# Mutating a minibinder against bacteriophage lambda NinG

The target is the NinG protein of bacteriophage lambda.

Target sequence: MSTNKLKSRLDTVFAMFVRLRDALPGGAFKCISCGRLLPFEQSDCGHYINRQHMATRFNEKNCNAQCRKCNRFDEGNIQGYRRGLIAKYGEPTVLMLEAMKNQINKISDFEYRAMIDYYRKEVKRLKKEKLIR

Starting binder sequence: DEEVSREIIKKLIKLSDLAQKGDYEKAKEALKKFLVKMRKKGVSPRKVFERLWQLGEEAGDDEFLEMLKKIKKELKEEE

Backbone model:
Amino acid sequence: MSTNKLKSRLDTVFAMFVRLRDALPGGAFKCISCGRLLPFEQSDCGHYINRQHMATRFNEKNCNAQCRKCNRFDEGNIQGYRRGLIAKYGEPTVLMLEAMKNQINKISDFEYRAMIDYYRKEVKRLKKEKLIR
Amino acid sequence: DEEVSREIIKKLIKLSDLAQKGDYEKAKEALKKFLVKMRKKGVSPRKVFERLWQLGEEAGDDEFLEMLKKIKKELKEEE
Repeated sequence: MSTNKLKSRLDTVFAMFVRLRDALPGGAFKCISCGRLLPFEQSDCGHYINRQHMATRFNEKNCNAQCRKCNRFDEGNIQGYRRGLIAKYGEPTVLMLEAMKNQINKISDFEYRAMIDYYRKEVKRLKKEKLIR
Repeated sequence: DEEVSREIIKKLIKLSDLAQKGDYEKAKEALKKFLVKMRKKGVSPRKVFERLWQLGEEAGDDEFLEMLKKIKKELKEEE
């Protein structure tokens, strides 16, 4: 399997992990950027620092459940996202993420496979814990 | 059980939406009907309020929690 295919597979499983982590038991979530409570099925894995930046692409604090309107139609609602992150993790964490974005992060094929396996297990556990298919 | 949990989550979403729109009276009536429905399924009003409160706290939705508190007080006074 090519490195690009491994990255794409990690993208998929990591996104599901983020959505499940942020879900309420029974299948709802609060959008990180606008604060609306919505059905789990309407959640995206939204990146605060754009996903093109590998240093933060798979950072668990950089990625949070976000509604489709904010993520897809409001260009990520970056101002709302920043406020939501400060409320969730504090401003020092947000400043750290902003400082990290230009760092080089090369992920080996071994590391990709390890992360894929780890997040697959977490997804299975969280689906059971959160009562989500 | 899972069905009850899904119904409570659906009601949470509806009540939160009404709270954000400022539709307090609609939220009160929706919760009132839901309490009757849940009692018919063997779930006491106390358990419904406890579950909605826990979910609201987990979500960090202070506006929802304040609305829920007001509705609980008013429904008690109507008894």

Every structure and outcome here comes from computer prediction, and none has been measured in a lab.

## Mutant 1

I13S+S16A is predicted to impair binding severely relative to the template, the best design so far, which for now is the starting binder. In the template's first helix, I13 rests against the target's A28, L38 and P39, and S16 against its L37. The mutant cannot be placed reliably on the target. Trading isoleucine for a small, polar serine plausibly strips a hydrophobic patch of its partner, though S16A may contribute too.

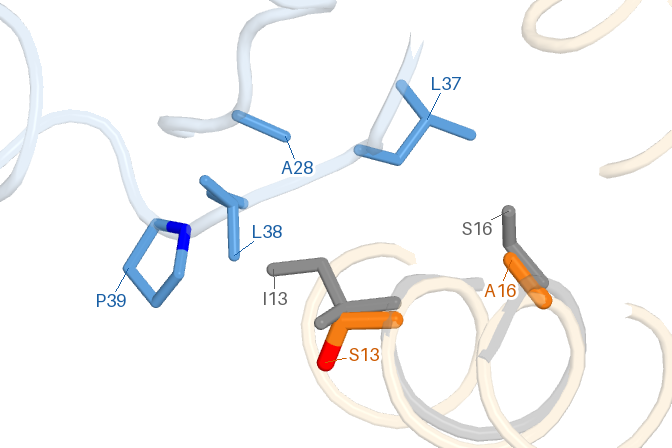
I13S+S16A laid onto the template's pose near target A28, L37, L38 and P39, with old side chains in gray, new ones in orange and target residues in blue. Dashes in these pictures mark polar contacts in a single prediction; the text counts only contacts that most of the models share.

## Mutant 2

S5A+I9A brings a large predicted improvement in binding. In helix 1, I9 lies across the target's L24, G26 and A28, whereas A9 meets only G26. Position 5 still just grazes the target. Elsewhere, binder E2 loses its hold on target L131, but I13 now reaches target L37, and A59 in helix 3 gains a backbone hydrogen bond to target K30.

Smaller side chains may let the binder settle closer to the target loop around G26, and alanine also favors a helix. Either mutation could be responsible, and both enter the template.

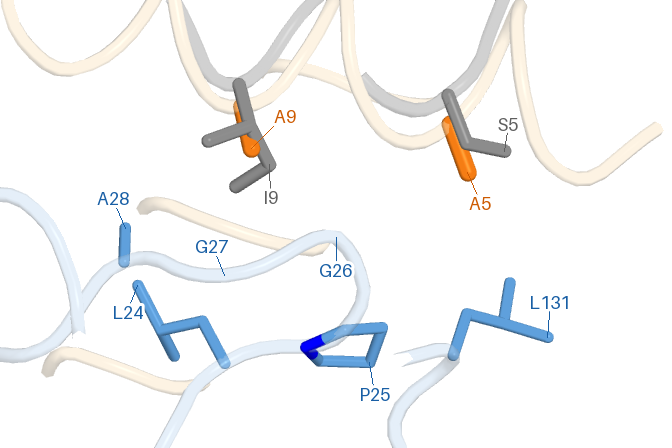
S5A+I9A beside target L24, P25, G26, G27, A28 and L131.

## Mutant 3

L12I+S16V is expected to impair binding sharply. The template's L12 and S16, a helical turn apart, both touch target L37, and the mutant has no dependable bound structure. Isoleucine and valine branch at the beta carbon, next to the backbone, which could crowd L37 or make the helix less stable.

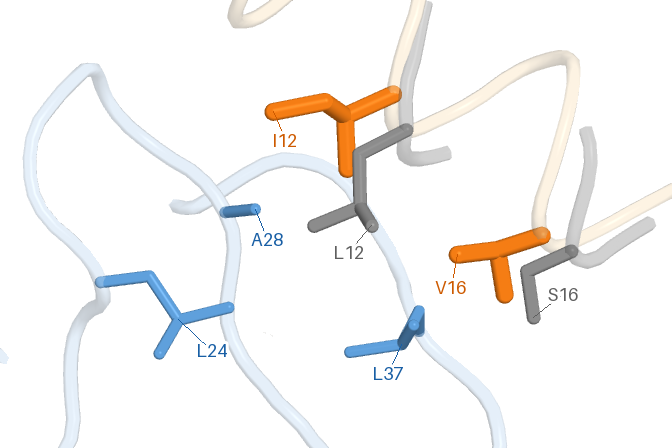
L12I+S16V superimposed on the template's pose, with target L24, A28 and L37.

## Mutant 4

With I13T+E58A, predicted binding is impaired. T13 keeps isoleucine's contacts with target L37, L38 and P39 but no longer reaches A28. In helix 3, A58 only brushes target L24, which E58 leans against. New contacts from binder E2 to target L131, and from binder R6 to target G26 and L131, apparently fail to make up for the thinner hydrophobic packing.

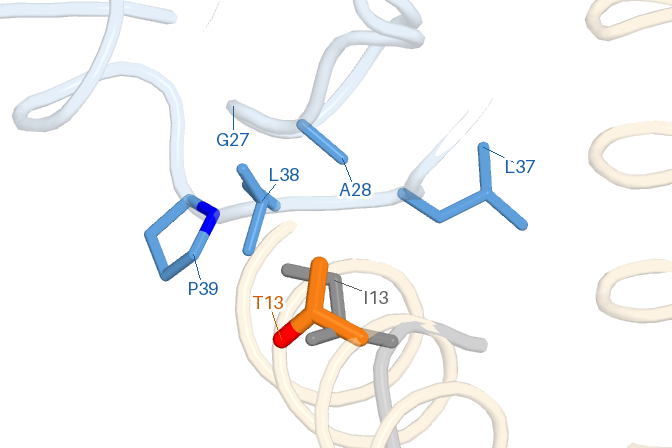
I13T among target G27, A28, L37, L38 and P39.

## Mutant 5

E2I+V4I is predicted to improve binding. Near the start of helix 1, E2 only skims the target's L131 and R133, while I2 sits firmly against L131, a natural partner for a nonpolar side chain. Binder A5 now contacts L131 too, although binder R6 ends up near the like-charged target R133.

Position 4 has no lasting target contact with either residue, so E2I is the likelier cause, but it is not tested alone. Both mutations are carried forward.

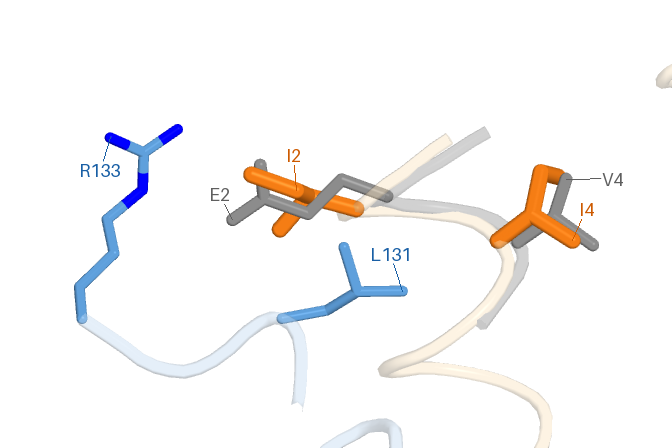
E2I+V4I with target L131 and R133.

## Mutant 6

The model predicts that I2L+L55M+E58D+A59F greatly impairs binding. L2 still meets target L131, and D58 still meets target L24. Position 55 in helix 3 shifts from target P25 to L24. F59 keeps alanine's contacts with target L24 and L37 and the hydrogen bond to K30, and also presses against K30. The contacts show no obvious defect, though a phenyl ring may be too bulky for the space that a methyl group fills.

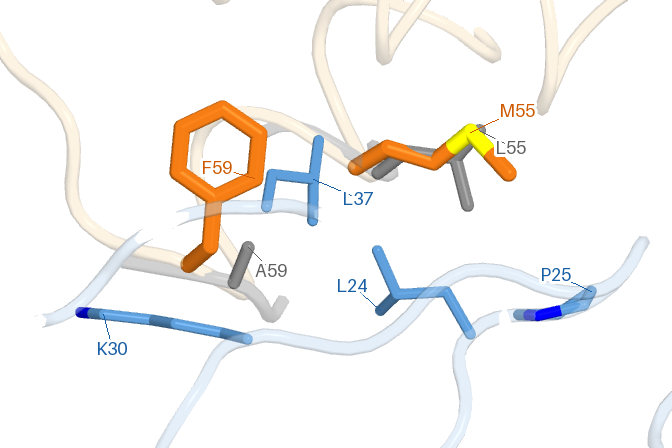
A59F and L55M with target L24, P25, K30 and L37.

## Mutant 7

I2L+A59I also impairs binding in the prediction. L2 again stays on target L131. Like F59, I59 retains the old contacts and adds packing against target K30, while binder L55 slips from target P25 to L24. A larger residue at 59 may nudge helix 3 out of place, but mutants 6 and 7 share I2L, so that mutation cannot be cleared.

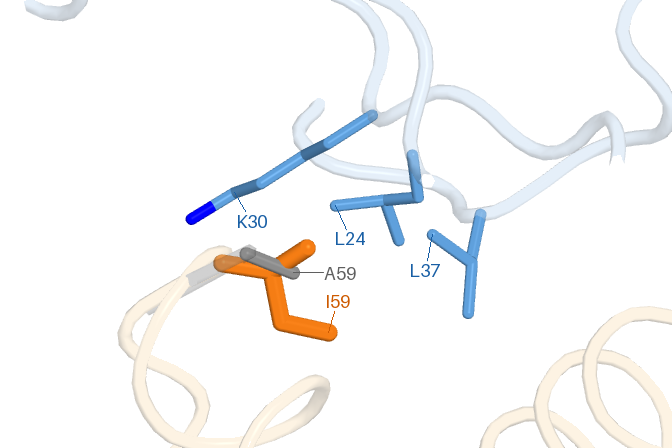
A59I next to target L24, K30 and L37.

## Mutant 8

Predicted binding is badly impaired by A5V+R6K+S16T+A59K. In the template, A5 touches target L131, R6 target R133, S16 target L37, and A59 target L24, K30 and L37. No trustworthy complex emerges for the mutant. Three small interface residues grow at once, and K59 would put a positive charge beside the target's K30, so there are several suspects.

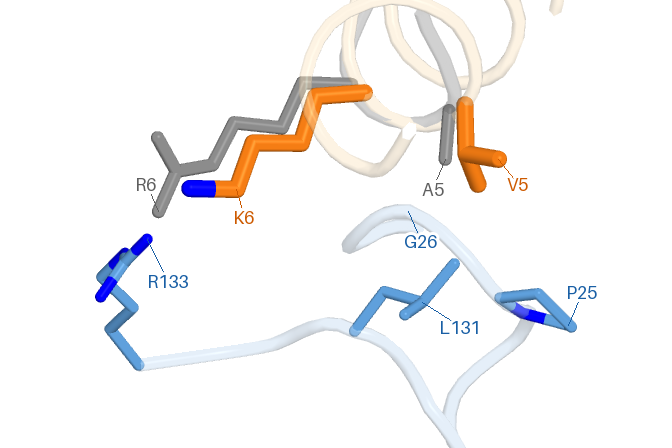
R6K and A5V overlaid on the template's pose, near target P25, G26, L131 and R133.

## Mutant 9

For R6E+A9L+S16E+Q20A, the prediction is a major impairment of binding, with no reliable placement on the target. R6E might look helpful, since it removes a like-charge pairing with target R133. However, L9 restores bulk where alanine fits against target G26, and E16 brings a charge to the hydrophobic target L37. Either could mask any benefit. Binder Q20 has only a glancing contact with target G35 and R36 to lose.

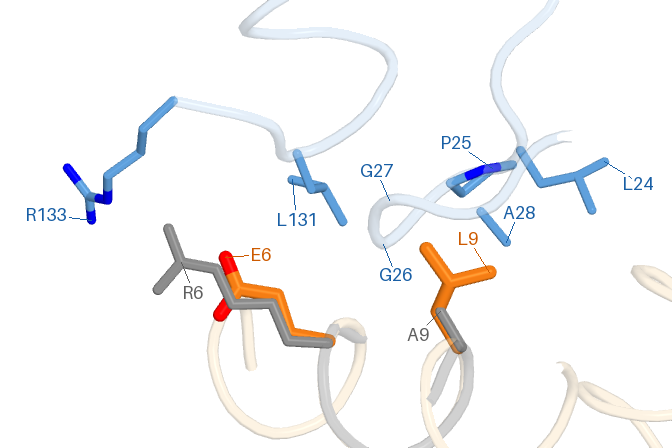
A9L and R6E laid onto the template's pose, with target L24, P25, G26, G27, A28, L131 and R133.

## Mutant 10

I2Y+A5P+I13L+A59L is predicted to impair binding heavily, and its position on the target is uncertain. The mutations alter the binder's contacts with target L131 (I2 and A5), the patch around target P39 (I13), and target L24 and L37 (A59). Proline lacks the backbone NH that helices use for hydrogen bonding, so P5 may also distort helix 1.

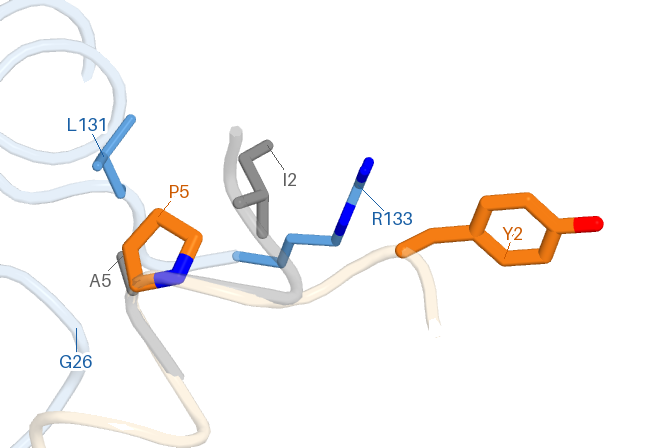
I2Y and A5P superimposed on the template's pose, near target G26, L131 and R133.

## Mutant 11

I2F+L55W causes a large impairment in predicted binding. F2 extends beyond target L131 to I132 and R133, W55 keeps leucine's contact with target P25, and binder R6 is no longer close to the like charge of R133. These changes look harmless or helpful, so they do not explain the result. Touching more of the target need not mean fitting it better.

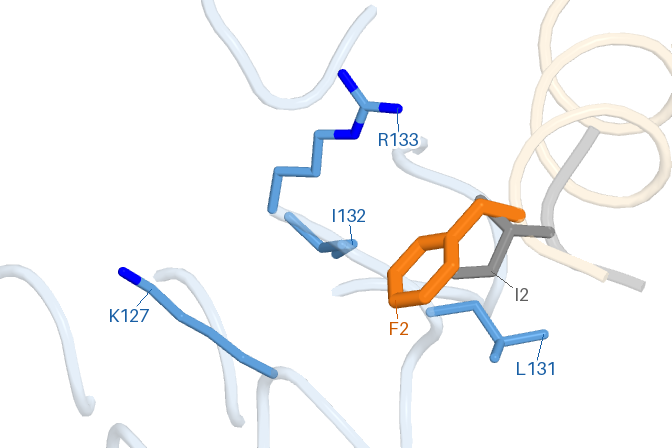
I2F beside target K127, L131, I132 and R133.

## Mutant 12

Binding is expected to be strongly impaired by D1F+A5R+R6K+D61Y. Position 1 stays away from the target, R5 keeps alanine's contact with target L131, and Y61, in a loop, touches target L37 as D61 does. K6 leaves target R133 and only grazes G26 and L131. The contacts offer little explanation, though a long, charged arginine seems a poor substitute for a methyl group beside a leucine.

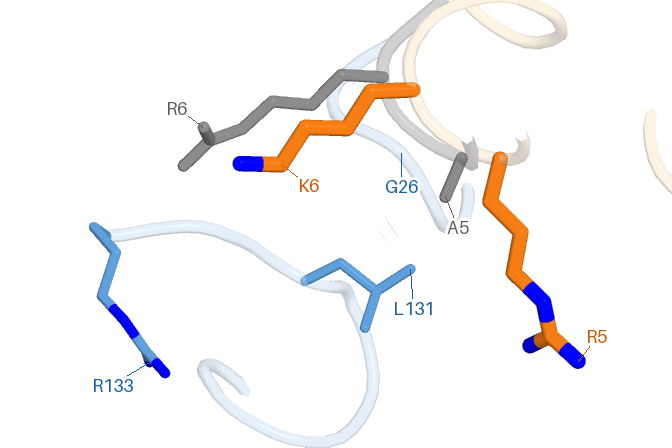
A5R and R6K with target G26, L131 and R133.

## Mutant 13

A9D+A59S is predicted to impair binding substantially, and no convincing bound structure results. The template's A9 lies against target G26, and its A59 against target L24 and L37. Both replacements are fairly small but polar. Burying them, especially the charged aspartate, would probably cost favorable interactions with water, which suggests that small size alone is not enough.

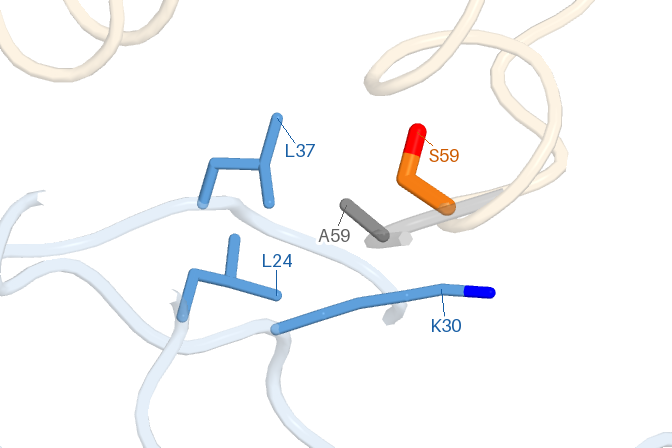
A59S near target L24, K30 and L37.

## Mutant 14

With I2A+L12V+E58Q+A59G, the model again finds binding severely impaired. A2 and V12 now only brush target L131 and L37, respectively, and binder A5 loses its packing against L131. Q58 has just a light touch on target L24 and P25. G59 keeps the backbone hydrogen bond to target K30, which needs no side chain, but gives up target L24 and L37. Binder R6 gains target G26, probably too little to offset such widespread losses.

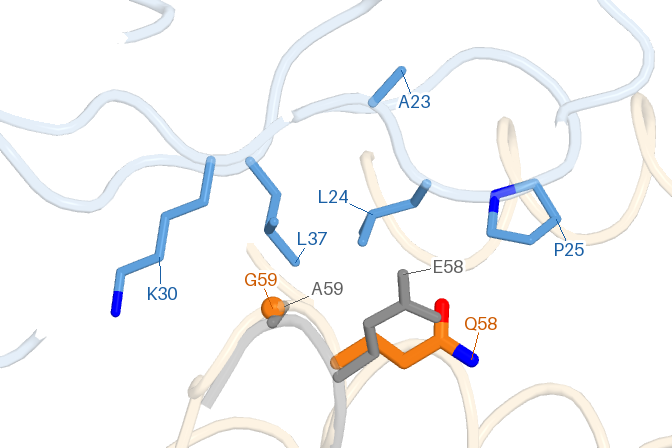
A59G and E58Q with target A23, L24, P25, K30 and L37.

## Mutant 15

A5L+I13L+Q20E+E58Q is predicted to impair binding by a wide margin. L5 and L13 keep the same target partners as the residues they replace. E20 even forms a salt bridge with target R36, and binder R6 gains a hydrogen bond to the backbone of target L131. The one visible loss is Q58's looser contact with target L24. That may matter, as may the leucines' different shapes, but the contacts do not settle it.

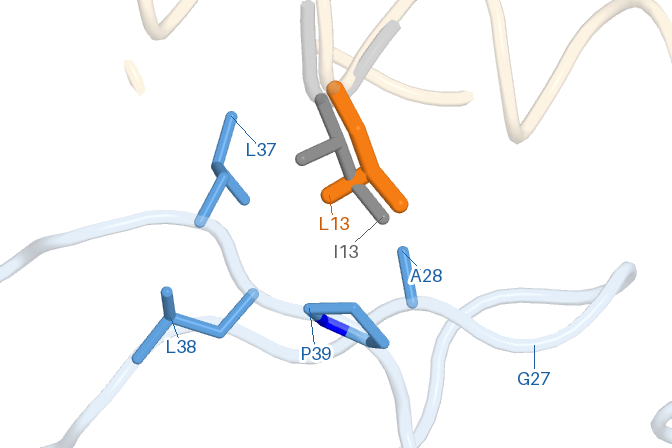
I13L among target G27, A28, L37, L38 and P39.

## Mutant 16

K10L+D62E+E63K+E77V is predicted to improve binding. None of these positions, in helix 1 (10), helix 4 (62 and 63) and the tail (77), has a steady target contact before or after. The visible change is at binder R6, which leaves target R133, forms a salt bridge with target E41 and hydrogen bonds to the backbone of target G27.

Exchanging a like charge for an opposite one is a plausible source of the gain. The effect would be indirect, and no single mutation can be credited. All four join the template.

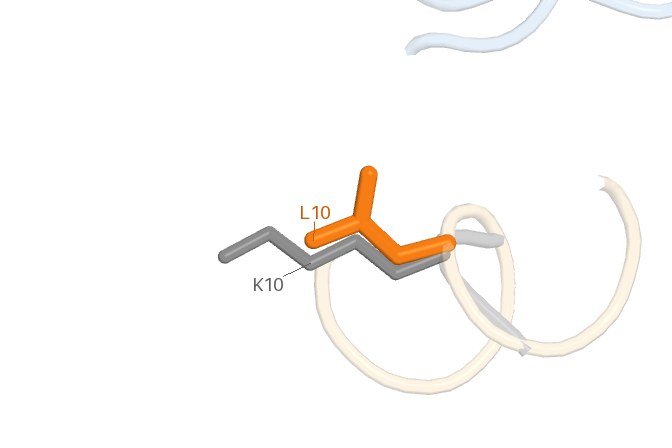
K10L, with no target residue close enough to be drawn.

## Mutant 17

A5F+D61F leads to a steep impairment of predicted binding. F5 still contacts target L131, and position 61 only skims target L37 with either residue. Binder A59, however, loses its contact with L37. The rings gain no new partners and may hold the binder slightly away from the target.

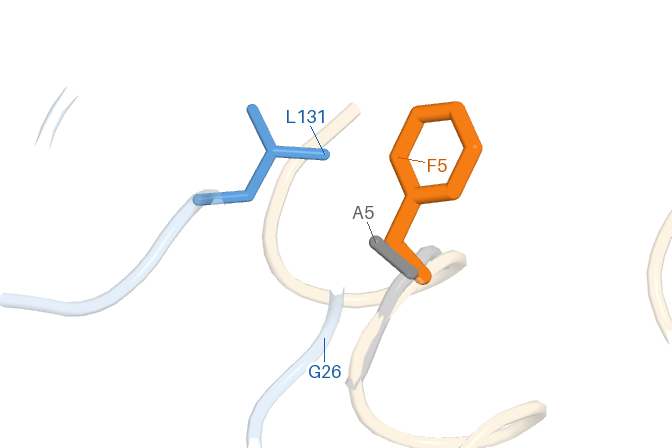
A5F beside target G26 and L131.

## Mutant 18

The prediction for L55Y+A59K is greatly impaired binding, with no well-defined complex. The template's L55 rests on target P25, and A59 tucks against target L24 and L37 while its backbone binds K30. As in mutant 8, lysine would bring length and positive charge to this spot, although the larger Y55 could also be at fault.

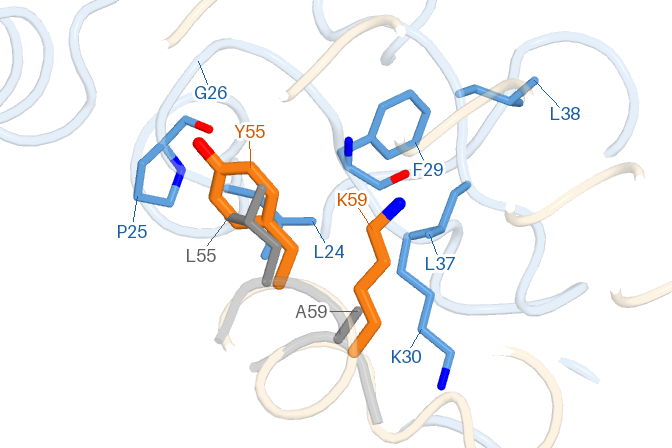
L55Y+A59K overlaid on the template's pose, with target L24, P25, G26, F29, K30, L37 and L38.

## Mutant 19

L12A+Q20H is expected to impair binding markedly. A12 hardly reaches target L37, which L12 contacts fully. Binder A59 also loses target L24, while binder L55 picks it up. Position 20 has no stable target contact before or after, so the loss of leucine's hydrophobic bulk is the more likely cause.

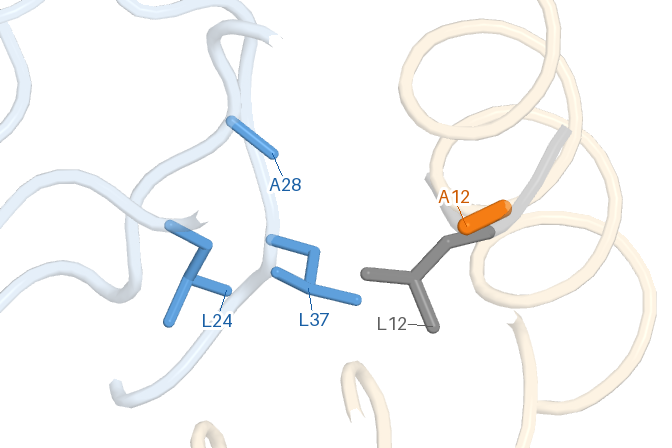
L12A with target L24, A28 and L37.

## What NinG wants from a binder

The best design overall is mutant 16, which carries E2I+V4I+S5A+I9A+K10L+D62E+E63K+E77V. Its interface is modelled with confidence, and its predicted binding is greatly improved over the start.

Final binder sequence: DIEIAREIALKLIKLSDLAQKGDYEKAKEALKKFLVKMRKKGVSPRKVFERLWQLGEEAGDEKFLEMLKKIKKELKVEE

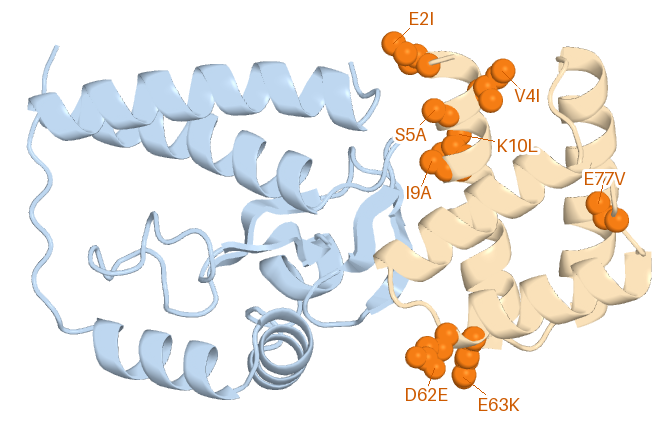
The final complex, with the target in pale blue, the binder in pale orange and side chains that differ from the start as orange spheres.

Every mutant combines mutations, so preferences at single positions are inferences. The predictions favor hydrophobic side chains of moderate size along helix 1: I2 against target L131, L12 against target L37, and I13 across target A28, L37, L38 and P39. Helix 3 adds L55 against target P25 and E58 against target L24.

Between these, the predictions favor small residues. Binder A5 meets target L131, A9 meets target G26, and S16 meets target L37. A59 fits against target L24 and L37, with its backbone hydrogen bonded to K30. Two charged binder residues complete the interface: D17 pairs with target R36, and R6 pairs with target E41 while hydrogen bonding to the backbone of G26 and G27.

The predictions argue against enlarging the alanines at 5, 9 and 59 or making them polar, shortening the side chains at 12 and 13, replacing S16, and putting aromatic rings at 2 or 55. On this target, they favor a close fit over extra bulk.